The chemical problem at this site is that a binder has to cover a greasy, methionine-rich helical surface while also accommodating the glutamines and charged side chains around it. The target is a DUF1843 domain-containing protein from Hyphomicrobiales, and the binder is a 126-residue nanobody, numbered sequentially rather than by an antibody scheme. Every structure and effect here is a prediction, with no binding measurements behind it.

Target sequence: MKKSQPVHPIVGTVSHATQTELQRLAMMMMQLDMAVAMAREKGLLEAQGTLELALAEARRARDRLLQ

Starting nanobody: QVQLVESGGGLVQAGGSLRLSCAASGRTSGIEAVGWFRQAPGKEREIVGAIFLDDNSTYYADSVRGRVTISRDYAQNTVYLQMNSLKPEDTAVYYCAALADLPDYYSGRLIAYTYWGQGTQVTVSS

Predicted starting complex, target first:
Amino acid sequence: MKKSQPVHPIVGTVSHATQTELQRLAMMMMQLDMAVAMAREKGLLEAQGTLELALAEARRARDRLLQ
Amino acid sequence: QVQLVESGGGLVQAGGSLRLSCAASGRTSGIEAVGWFRQAPGKEREIVGAIFLDDNSTYYADSVRGRVTISRDYAQNTVYLQMNSLKPEDTAVYYCAALADLPDYYSGRLIAYTYWGQGTQVTVSS
Repeated sequence: MKKSQPVHPIVGTVSHATQTELQRLAMMMMQLDMAVAMAREKGLLEAQGTLELALAEARRARDRLLQ
Repeated sequence: QVQLVESGGGLVQAGGSLRLSCAASGRTSGIEAVGWFRQAPGKEREIVGAIFLDDNSTYYADSVRGRVTISRDYAQNTVYLQMNSLKPEDTAVYYCAALADLPDYYSGRLIAYTYWGQGTQVTVSS
């Protein structure tokens, strides 16, 4: 099982398809984080909680790709 | 633990150009992607585009495609947003964000977090 590594030649250890999926997850995670912050600012507690769960799922999906 | 500072905003006439900068400091080695976002008055914040640091590929939202370019300077840990042919509807506060893998203090595992800058105002006069 491979450990996740910070920004360095991870490209040399993953396939192109996996690299593309990681990029899509990165963009999705940034957008979900934005949505959480906006929900928090508006006091939308249920929406905030749902978005936090979605962010957690995206993080788990990313972790599985980096195994 | 990653700090981002945007700069380069200002007042510009329609049809003009601006280059925004997003300077990163702190634990920058874990940054995997940098995104540009904007929030116009009375609207929700929206993505403008992103650059992925593993291969320097870019993404652009349809509303700005063909008018913006995102690039990076490795030596300065800086990402740029070049905006051309600016329109009044491009008036917004522009934010950069970075997705970075940093060690989780309690588990020791790398966890990806998003870090945001404070924003820089761009105003395009008609």

In the starting model, the binder's framework residues Phe37, Arg45, Ile47 and Trp116 lie across the target's Met27, Met30, Gln31 and Met34. CDR2 meets the target's Gln19, Gln23 and Met27, while CDR3 runs from target Ala26 and Met29 over to Arg59 and Arg62. Each variant is built on the running best and compared with it, beginning with this design.

I'd call Gly35→Trp with Tyr113→Gln and Thr114→Met a heavy loser for predicted binding. The binder's Gly35 in CDR1 grazes target Met30, and in CDR3 Tyr113 grazes Arg59 while Thr114 rests against Met30 and Asp33. The variant has no reliable docked position. An indole where there was no side chain could well crowd Met30, but the other changes may contribute.

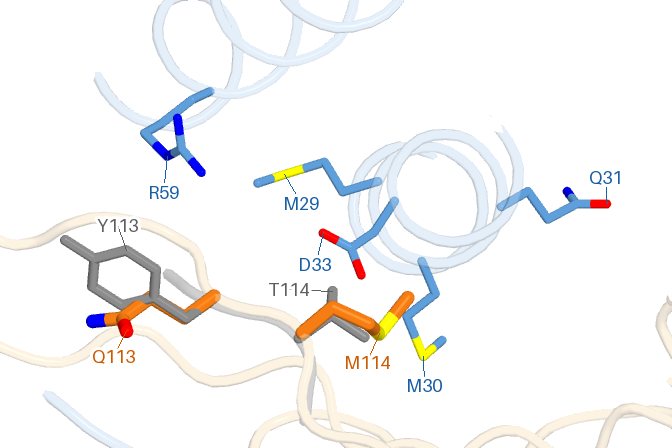
Thr114→Met and Tyr113→Gln overlaid on the earlier pose near target Met30, Asp33 and Arg59, with old side chains gray, new ones orange and target residues blue. Each close-up shows one of several predicted models, with close polar atoms joined by dashes; the text counts only contacts that most of the models share.

Phe52→Gly, when placed in the running best, shifts predicted binding very unfavorably. This CDR2 ring lies against the target's Gln23 and Met27, and without it the model cannot settle on a complex. Aromatic rings pair well with methionine, so I infer that the binder loses important packing, perhaps with some loosening of the loop.

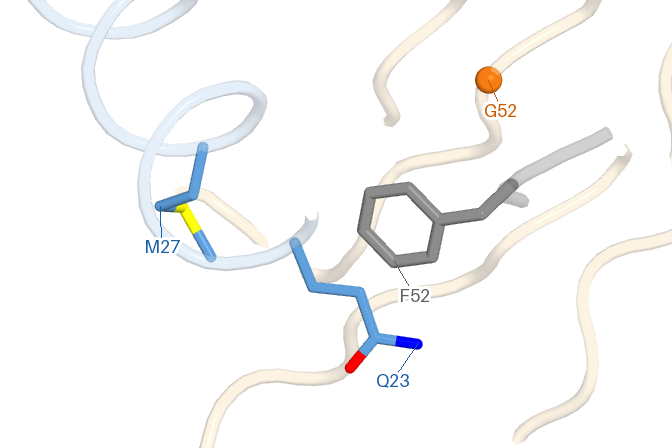
Phe52→Gly beside target Gln23 and Met27.

Relative to the running best, Glu32→Asp, Asp54→Gly and Leu99→Ile make the nanobody a poorer predicted binder. Beforehand, its Glu32 forms a salt bridge with target Arg62, Asp54 hydrogen-bonds to Gln19 and Gln23, and Leu99 sits on Ala26, Met29 and Met30. Afterward the placement is uncertain. Glycine gives up side-chain hydrogen bonding and isoleucine moves a branch closer to the backbone, and either could matter.

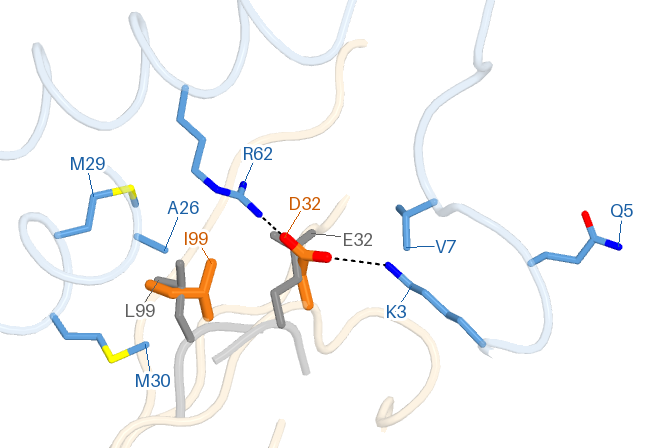
Leu99→Ile and Glu32→Asp near target Ala26, Met29, Met30 and Arg62.

Ile31→Ser probably leaves the binder holding the target much less tightly, going by the prediction. This CDR1 residue has no lasting contact with the target, yet the variant fails to dock convincingly. The contacts don't explain it, though isoleucine may help support the loop.

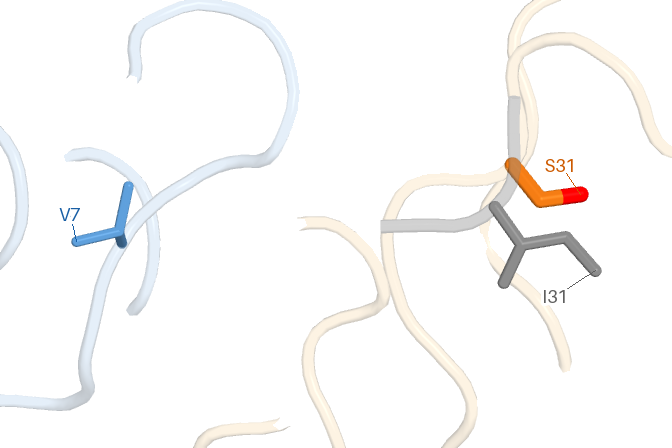
Ile31→Ser near target Val7.

I'd call Ser29→Glu with Glu32→Asp and Thr114→Val a winner for predicted binding, and this becomes the running best. The binder's residue 29 still only brushes target Val7, and Asp32 keeps the salt bridge to Arg62. Val114 lies against Met30 and Asp33 as threonine did, with a methyl replacing the hydroxyl, which plausibly suits the methionine. The pose also moves, so that binder Leu99 leaves Met30 and picks up Arg62. No single change can take the credit.

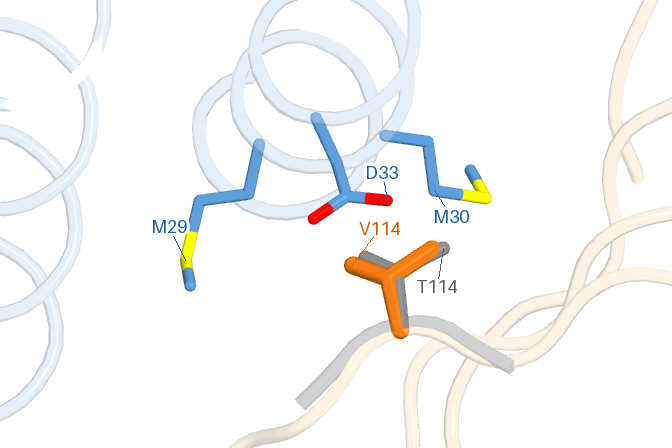
Thr114→Val beside target Met29, Met30 and Asp33.

Asp54→Ser, Tyr105→Asp and Leu110→Asn, when placed in the running best, shift predicted binding favorably, and all are carried forward. In CDR2, Ser54 keeps the hydrogen bond to target Gln19 but gives up the aspartate's packing there and its bond to Gln23. In CDR3, Asn110 loses leucine's contact with target His8, and residue 105 stays clear of the target. Lost contacts hardly explain a gain, although a more polar CDR3 surface might favor a useful loop shape.

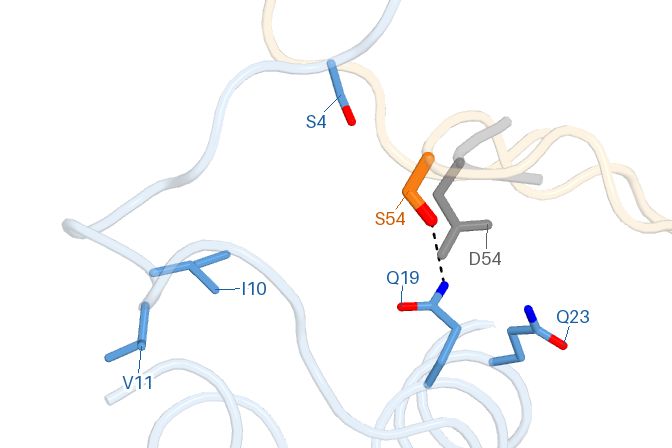
Asp54→Ser near target Val11, Gln19 and Gln23.

Relative to the running best, Ala33→Asn makes the nanobody a much poorer predicted binder. The CDR1 alanine only skims the target's Ala26 and Met30, whereas asparagine presses on Ala26 and the pose moves. My reading is that this nonpolar spot has little room and offers an amide no good partner, so closer contact is no benefit.

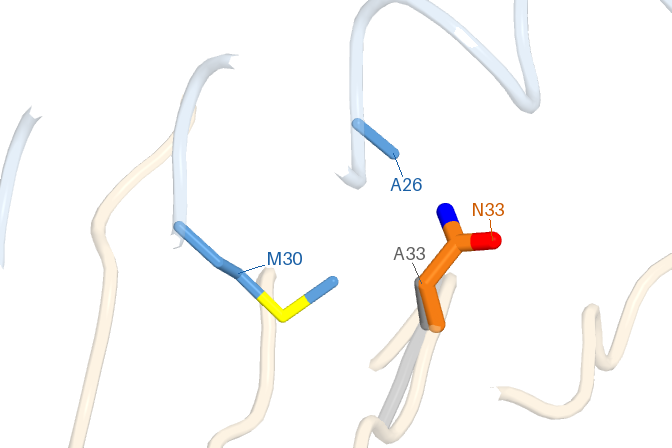
Ala33→Asn beside target Ala26 and Met30.

Leu53→His with Leu99→Lys and Asp101→Glu probably leaves the binder attaching far less tightly, as modelled. Its Leu53 makes no regular target contact, but Leu99 lies on Ala26, Met29 and Arg62, and Asp101 pairs with Arg62. No dependable complex emerges. I suspect the lysine, which would put a positive charge on a greasy patch beside an arginine, but it isn't tested alone.

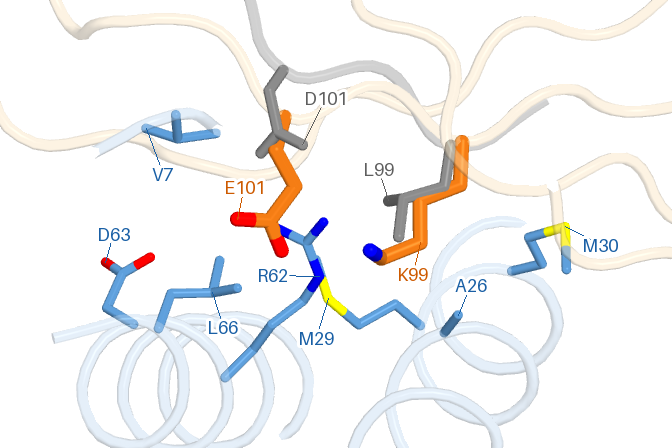
Leu99→Lys and Asp101→Glu overlaid on the earlier pose near target Ala26, Met29 and Arg62.

I'd call Tyr113→Glu a loser for predicted binding. Neither side chain holds a contact with the target in this comparison, and the neighboring binder Val114 even gains packing on Met29. The contacts leave the loss unexplained, though the tyrosine may help organize CDR3.

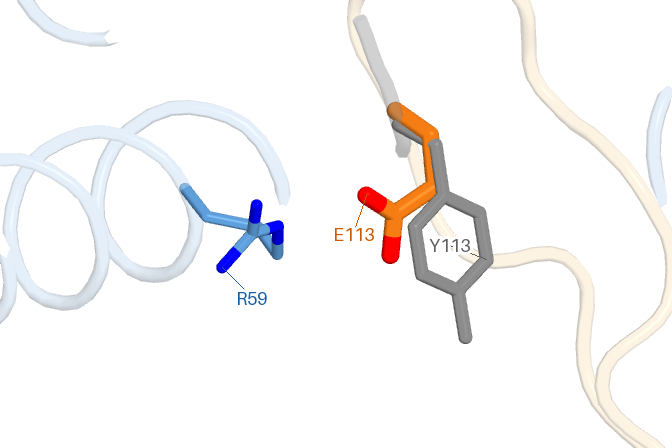
Tyr113→Glu near target Arg59.

Glu29→Pro, Leu99→Ile and Asn110→Lys, when placed in the running best, shift predicted binding sharply for the worse. The binder's Glu29 just grazes target Lys2 and Asn110 makes no steady contact, so only Leu99, on Ala26, Met29 and Arg62, is firmly engaged. The variant's pose is unresolved. Isoleucine may fit that patch badly, although proline could also distort CDR1.

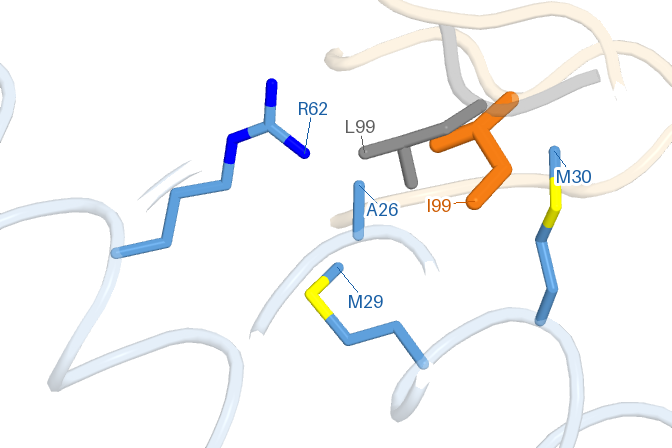
Leu99→Ile among target Ala26, Met29, Met30 and Arg62.

Relative to the running best, Ala97→Val, Arg109→Gln and Ala112→Val make the nanobody a far weaker predicted binder. In CDR3, Ala97 packs against target Met30, Ala112 hydrogen-bonds through its backbone to Arg59, and Arg109 has no persistent partner on the target. With the changes, docking becomes unreliable. Both alanines sit close to the target, so branched replacements may simply take up too much space.

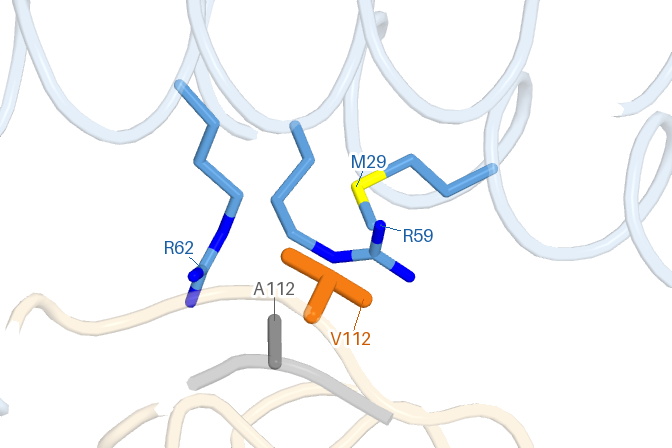
Ala112→Val overlaid on the earlier pose near target Met29, Arg59 and Arg62.

Glu29→Thr with Ile31→Trp and Leu99→Phe probably leaves the binder gripping much less tightly, according to the model. The two CDR1 positions have little or no target contact beforehand, while Leu99 occupies the patch formed by target Ala26, Met29 and Arg62. The variant finds no clear placement. Phenylalanine keeps the hydrophobic character but may be too broad, and tryptophan could separately disturb CDR1.

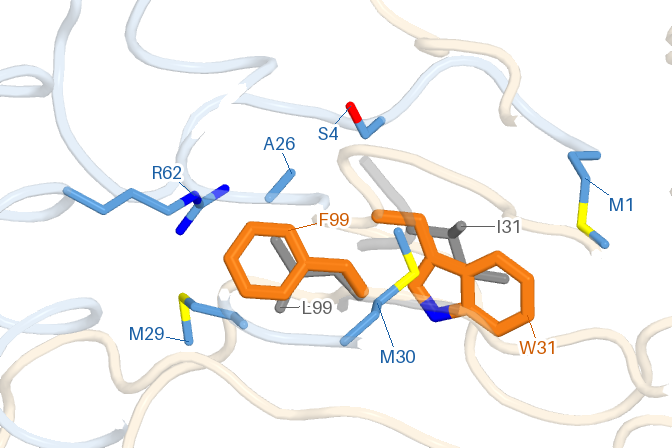
Leu99→Phe and Ile31→Trp overlaid on the earlier pose, with target Met1, Ser4, Ala26, Met29 and Arg62.

I'd call Asp101→Asn a loser for predicted binding. The binder's salt bridge to target Arg62 becomes a neutral hydrogen bond, and the pose moves, with Val114 gaining contact with Met29. Since asparagine is nearly the same size and shape as aspartate, this is good evidence that the negative charge matters here.

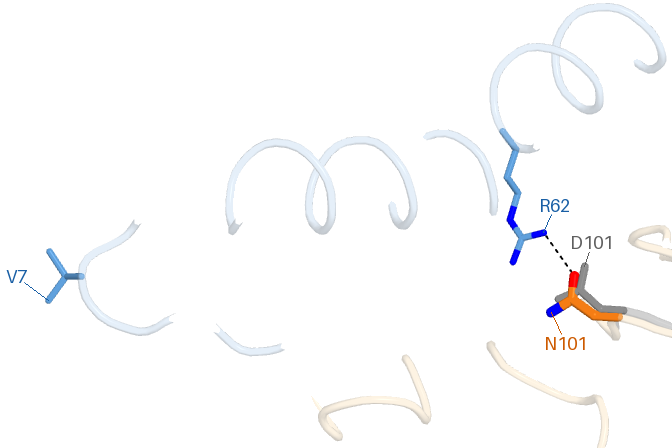
Asp101→Asn near target Arg62 and Val7.

Leu102→Val, when placed in the running best, shifts predicted binding favorably and is kept. This CDR3 position has no steady target contact before or after, so the contacts offer no explanation. A β-branched residue might stiffen the loop next to binder Asp101, but that is only a guess.

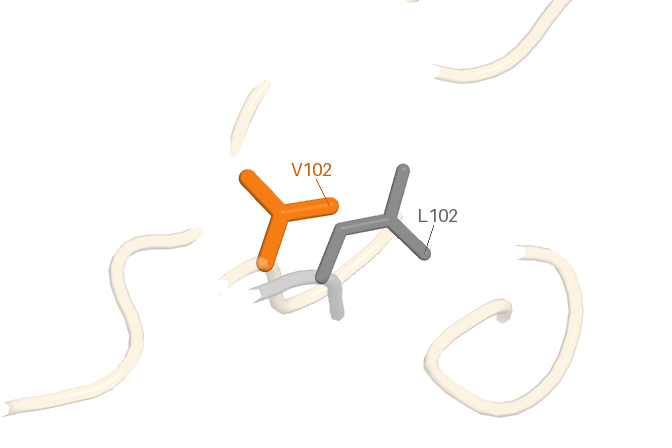
Leu102→Val, with no target residue close enough to be drawn.

Relative to the running best, Glu29→Gly, Gly35→Ala and Leu99→Val make the nanobody a much poorer predicted binder. Its residue 29 is off the target either way. Ala35 presses on target Met30, which glycine only skimmed, and Val99 keeps Ala26 but trades Met29 and Arg62 for Met30 as the pose moves. The extra methyl may push on the helix, or valine may be too short to span leucine's patch.

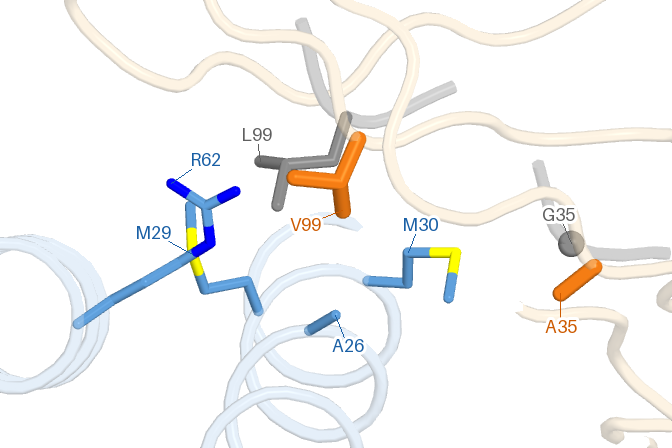
Leu99→Val and Gly35→Ala near target Ala26, Met29, Met30 and Arg62.

Asp55→Ser with Ile111→Met and Ala112→Gln probably leaves the binder holding on far less tightly, by prediction. These changes touch both ends of the site: binder Asp55 hydrogen-bonds to target Gln23, while Ile111 packs against Arg59 and Ala112 bonds to it through the backbone. No trustworthy pose remains. Serine may not reach Gln23, and longer side chains may upset the close approach to Arg59.

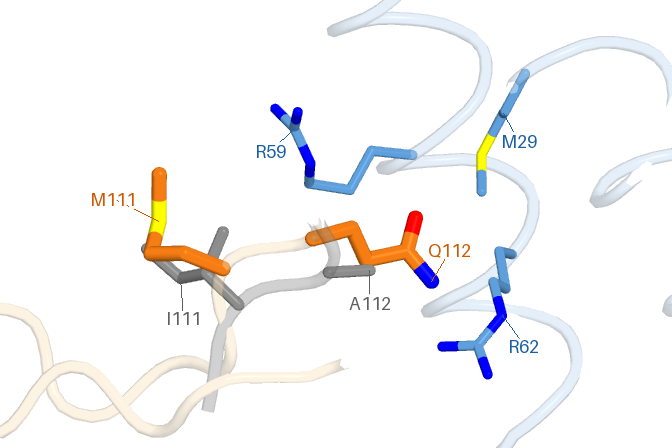
Ala112→Gln and Ile111→Met near target Met29, Arg59 and Arg62.

I'd call Asn56→Leu with Asp101→Gln and Tyr113→Asn a big loser for predicted binding. The binder's residue 56 stays off the target and residue 113 still just brushes Arg59, but Gln101 offers Arg62 a hydrogen bond in place of the salt bridge, and the pose moves. That echoes Asp101→Asn. The larger loss may reflect the longer side chain or the accompanying changes.

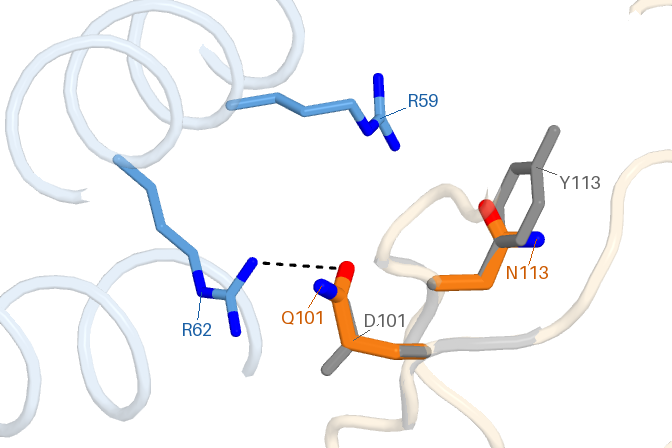
Asp101→Gln and Tyr113→Asn near target Arg59 and Arg62, with the old binder overlaid on the new pose.

Asp101→Gly, when placed in the running best, shifts predicted binding unfavorably. The binder's residue 101 loses contact with target Arg62 altogether, and the pose changes. Glycine and asparagine both fall short as single changes, so the missing carboxylate is the simplest shared explanation.

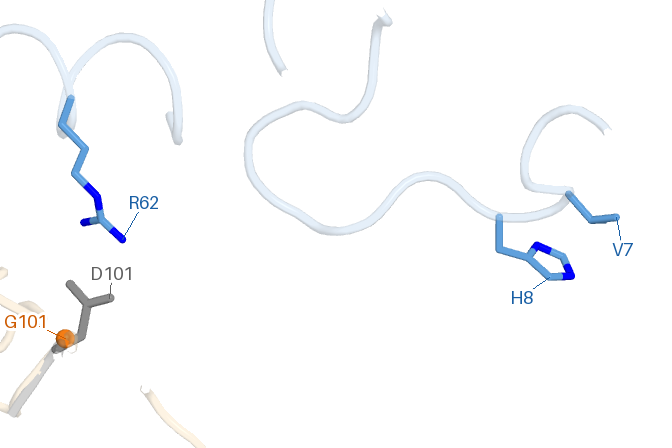
Asp101→Gly near target Val7, His8 and Arg62.

Relative to the running best, Phe52→His, Leu99→Gln and Val114→Asp make the nanobody a far poorer predicted binder. Its Phe52 covers target Gln23 and Met27, Leu99 covers Ala26, Met29 and Arg62, and Val114 covers Met29, Met30 and Asp33. With all three made polar, no convincing complex forms. Burying polar groups against methionines is likely costly, and Asp114 would also face the like charge of target Asp33.

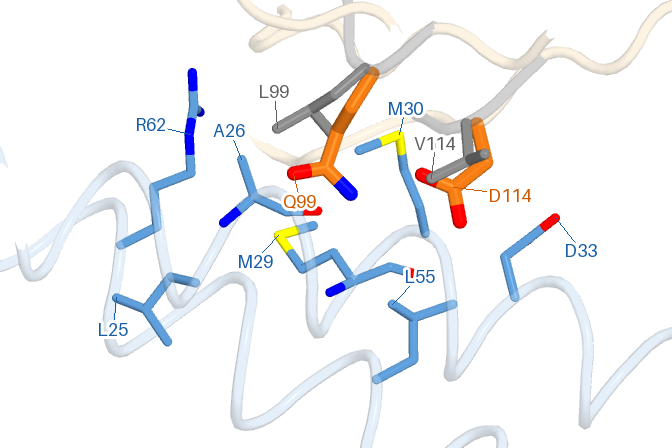
Val114→Asp and Leu99→Gln overlaid on the earlier pose near target Ala26, Met29, Met30, Asp33 and Arg62.

The best design overall carries Ser29→Glu, Glu32→Asp, Asp54→Ser, Leu102→Val, Tyr105→Asp, Leu110→Asn and Thr114→Val. It is predicted to bind far better than the start, though its modelled interface is only moderately certain.

Final sequence: QVQLVESGGGLVQAGGSLRLSCAASGRTEGIDAVGWFRQAPGKEREIVGAIFLSDNSTYYADSVRGRVTISRDYAQNTVYLQMNSLKPEDTAVYYCAALADVPDDYSGRNIAYVYWGQGTQVTVSS

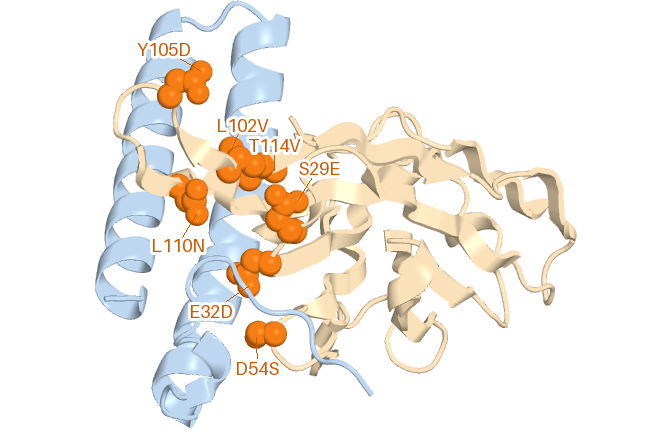
The whole final complex, with the target pale blue, the binder pale orange and side chains that differ from the start as orange spheres.

For this target, the predictions favor a close-fitting hydrophobic cover over the methionines. The binder's Phe52, Ile47, Ala50 and Tyr59 surround target Met27, while Phe37, Ala97 and Val114 meet Met30, and Arg45 and Trp116 lie on Met34. Of these, only Phe52 is tested alone, and removing its ring is very costly. Leu99 appears well matched to target Ala26, Met29 and Arg62. Every variant replacing it fares worse, though always with other changes present.

Around that core, the predictions favor an aspartate at binder position 101 facing target Arg62, joined by an acid at 32. The best design also keeps hydrogen bonds from Ser54 to target Gln19, from Asp55 and Ser57 to Gln23, from Trp116 to Asp33, and from the Ala112 backbone to Arg59, where Ile111 packs.

The models argue against neutralizing Asp101, putting polar groups on the methionines, and enlarging the binder's Ala33 or, less certainly, Gly35, Ala97 and Ala112. They also favor keeping Ile31 and Tyr113 and having valine at 102, positions that make little or no contact with the target and may matter through the shape of the loops.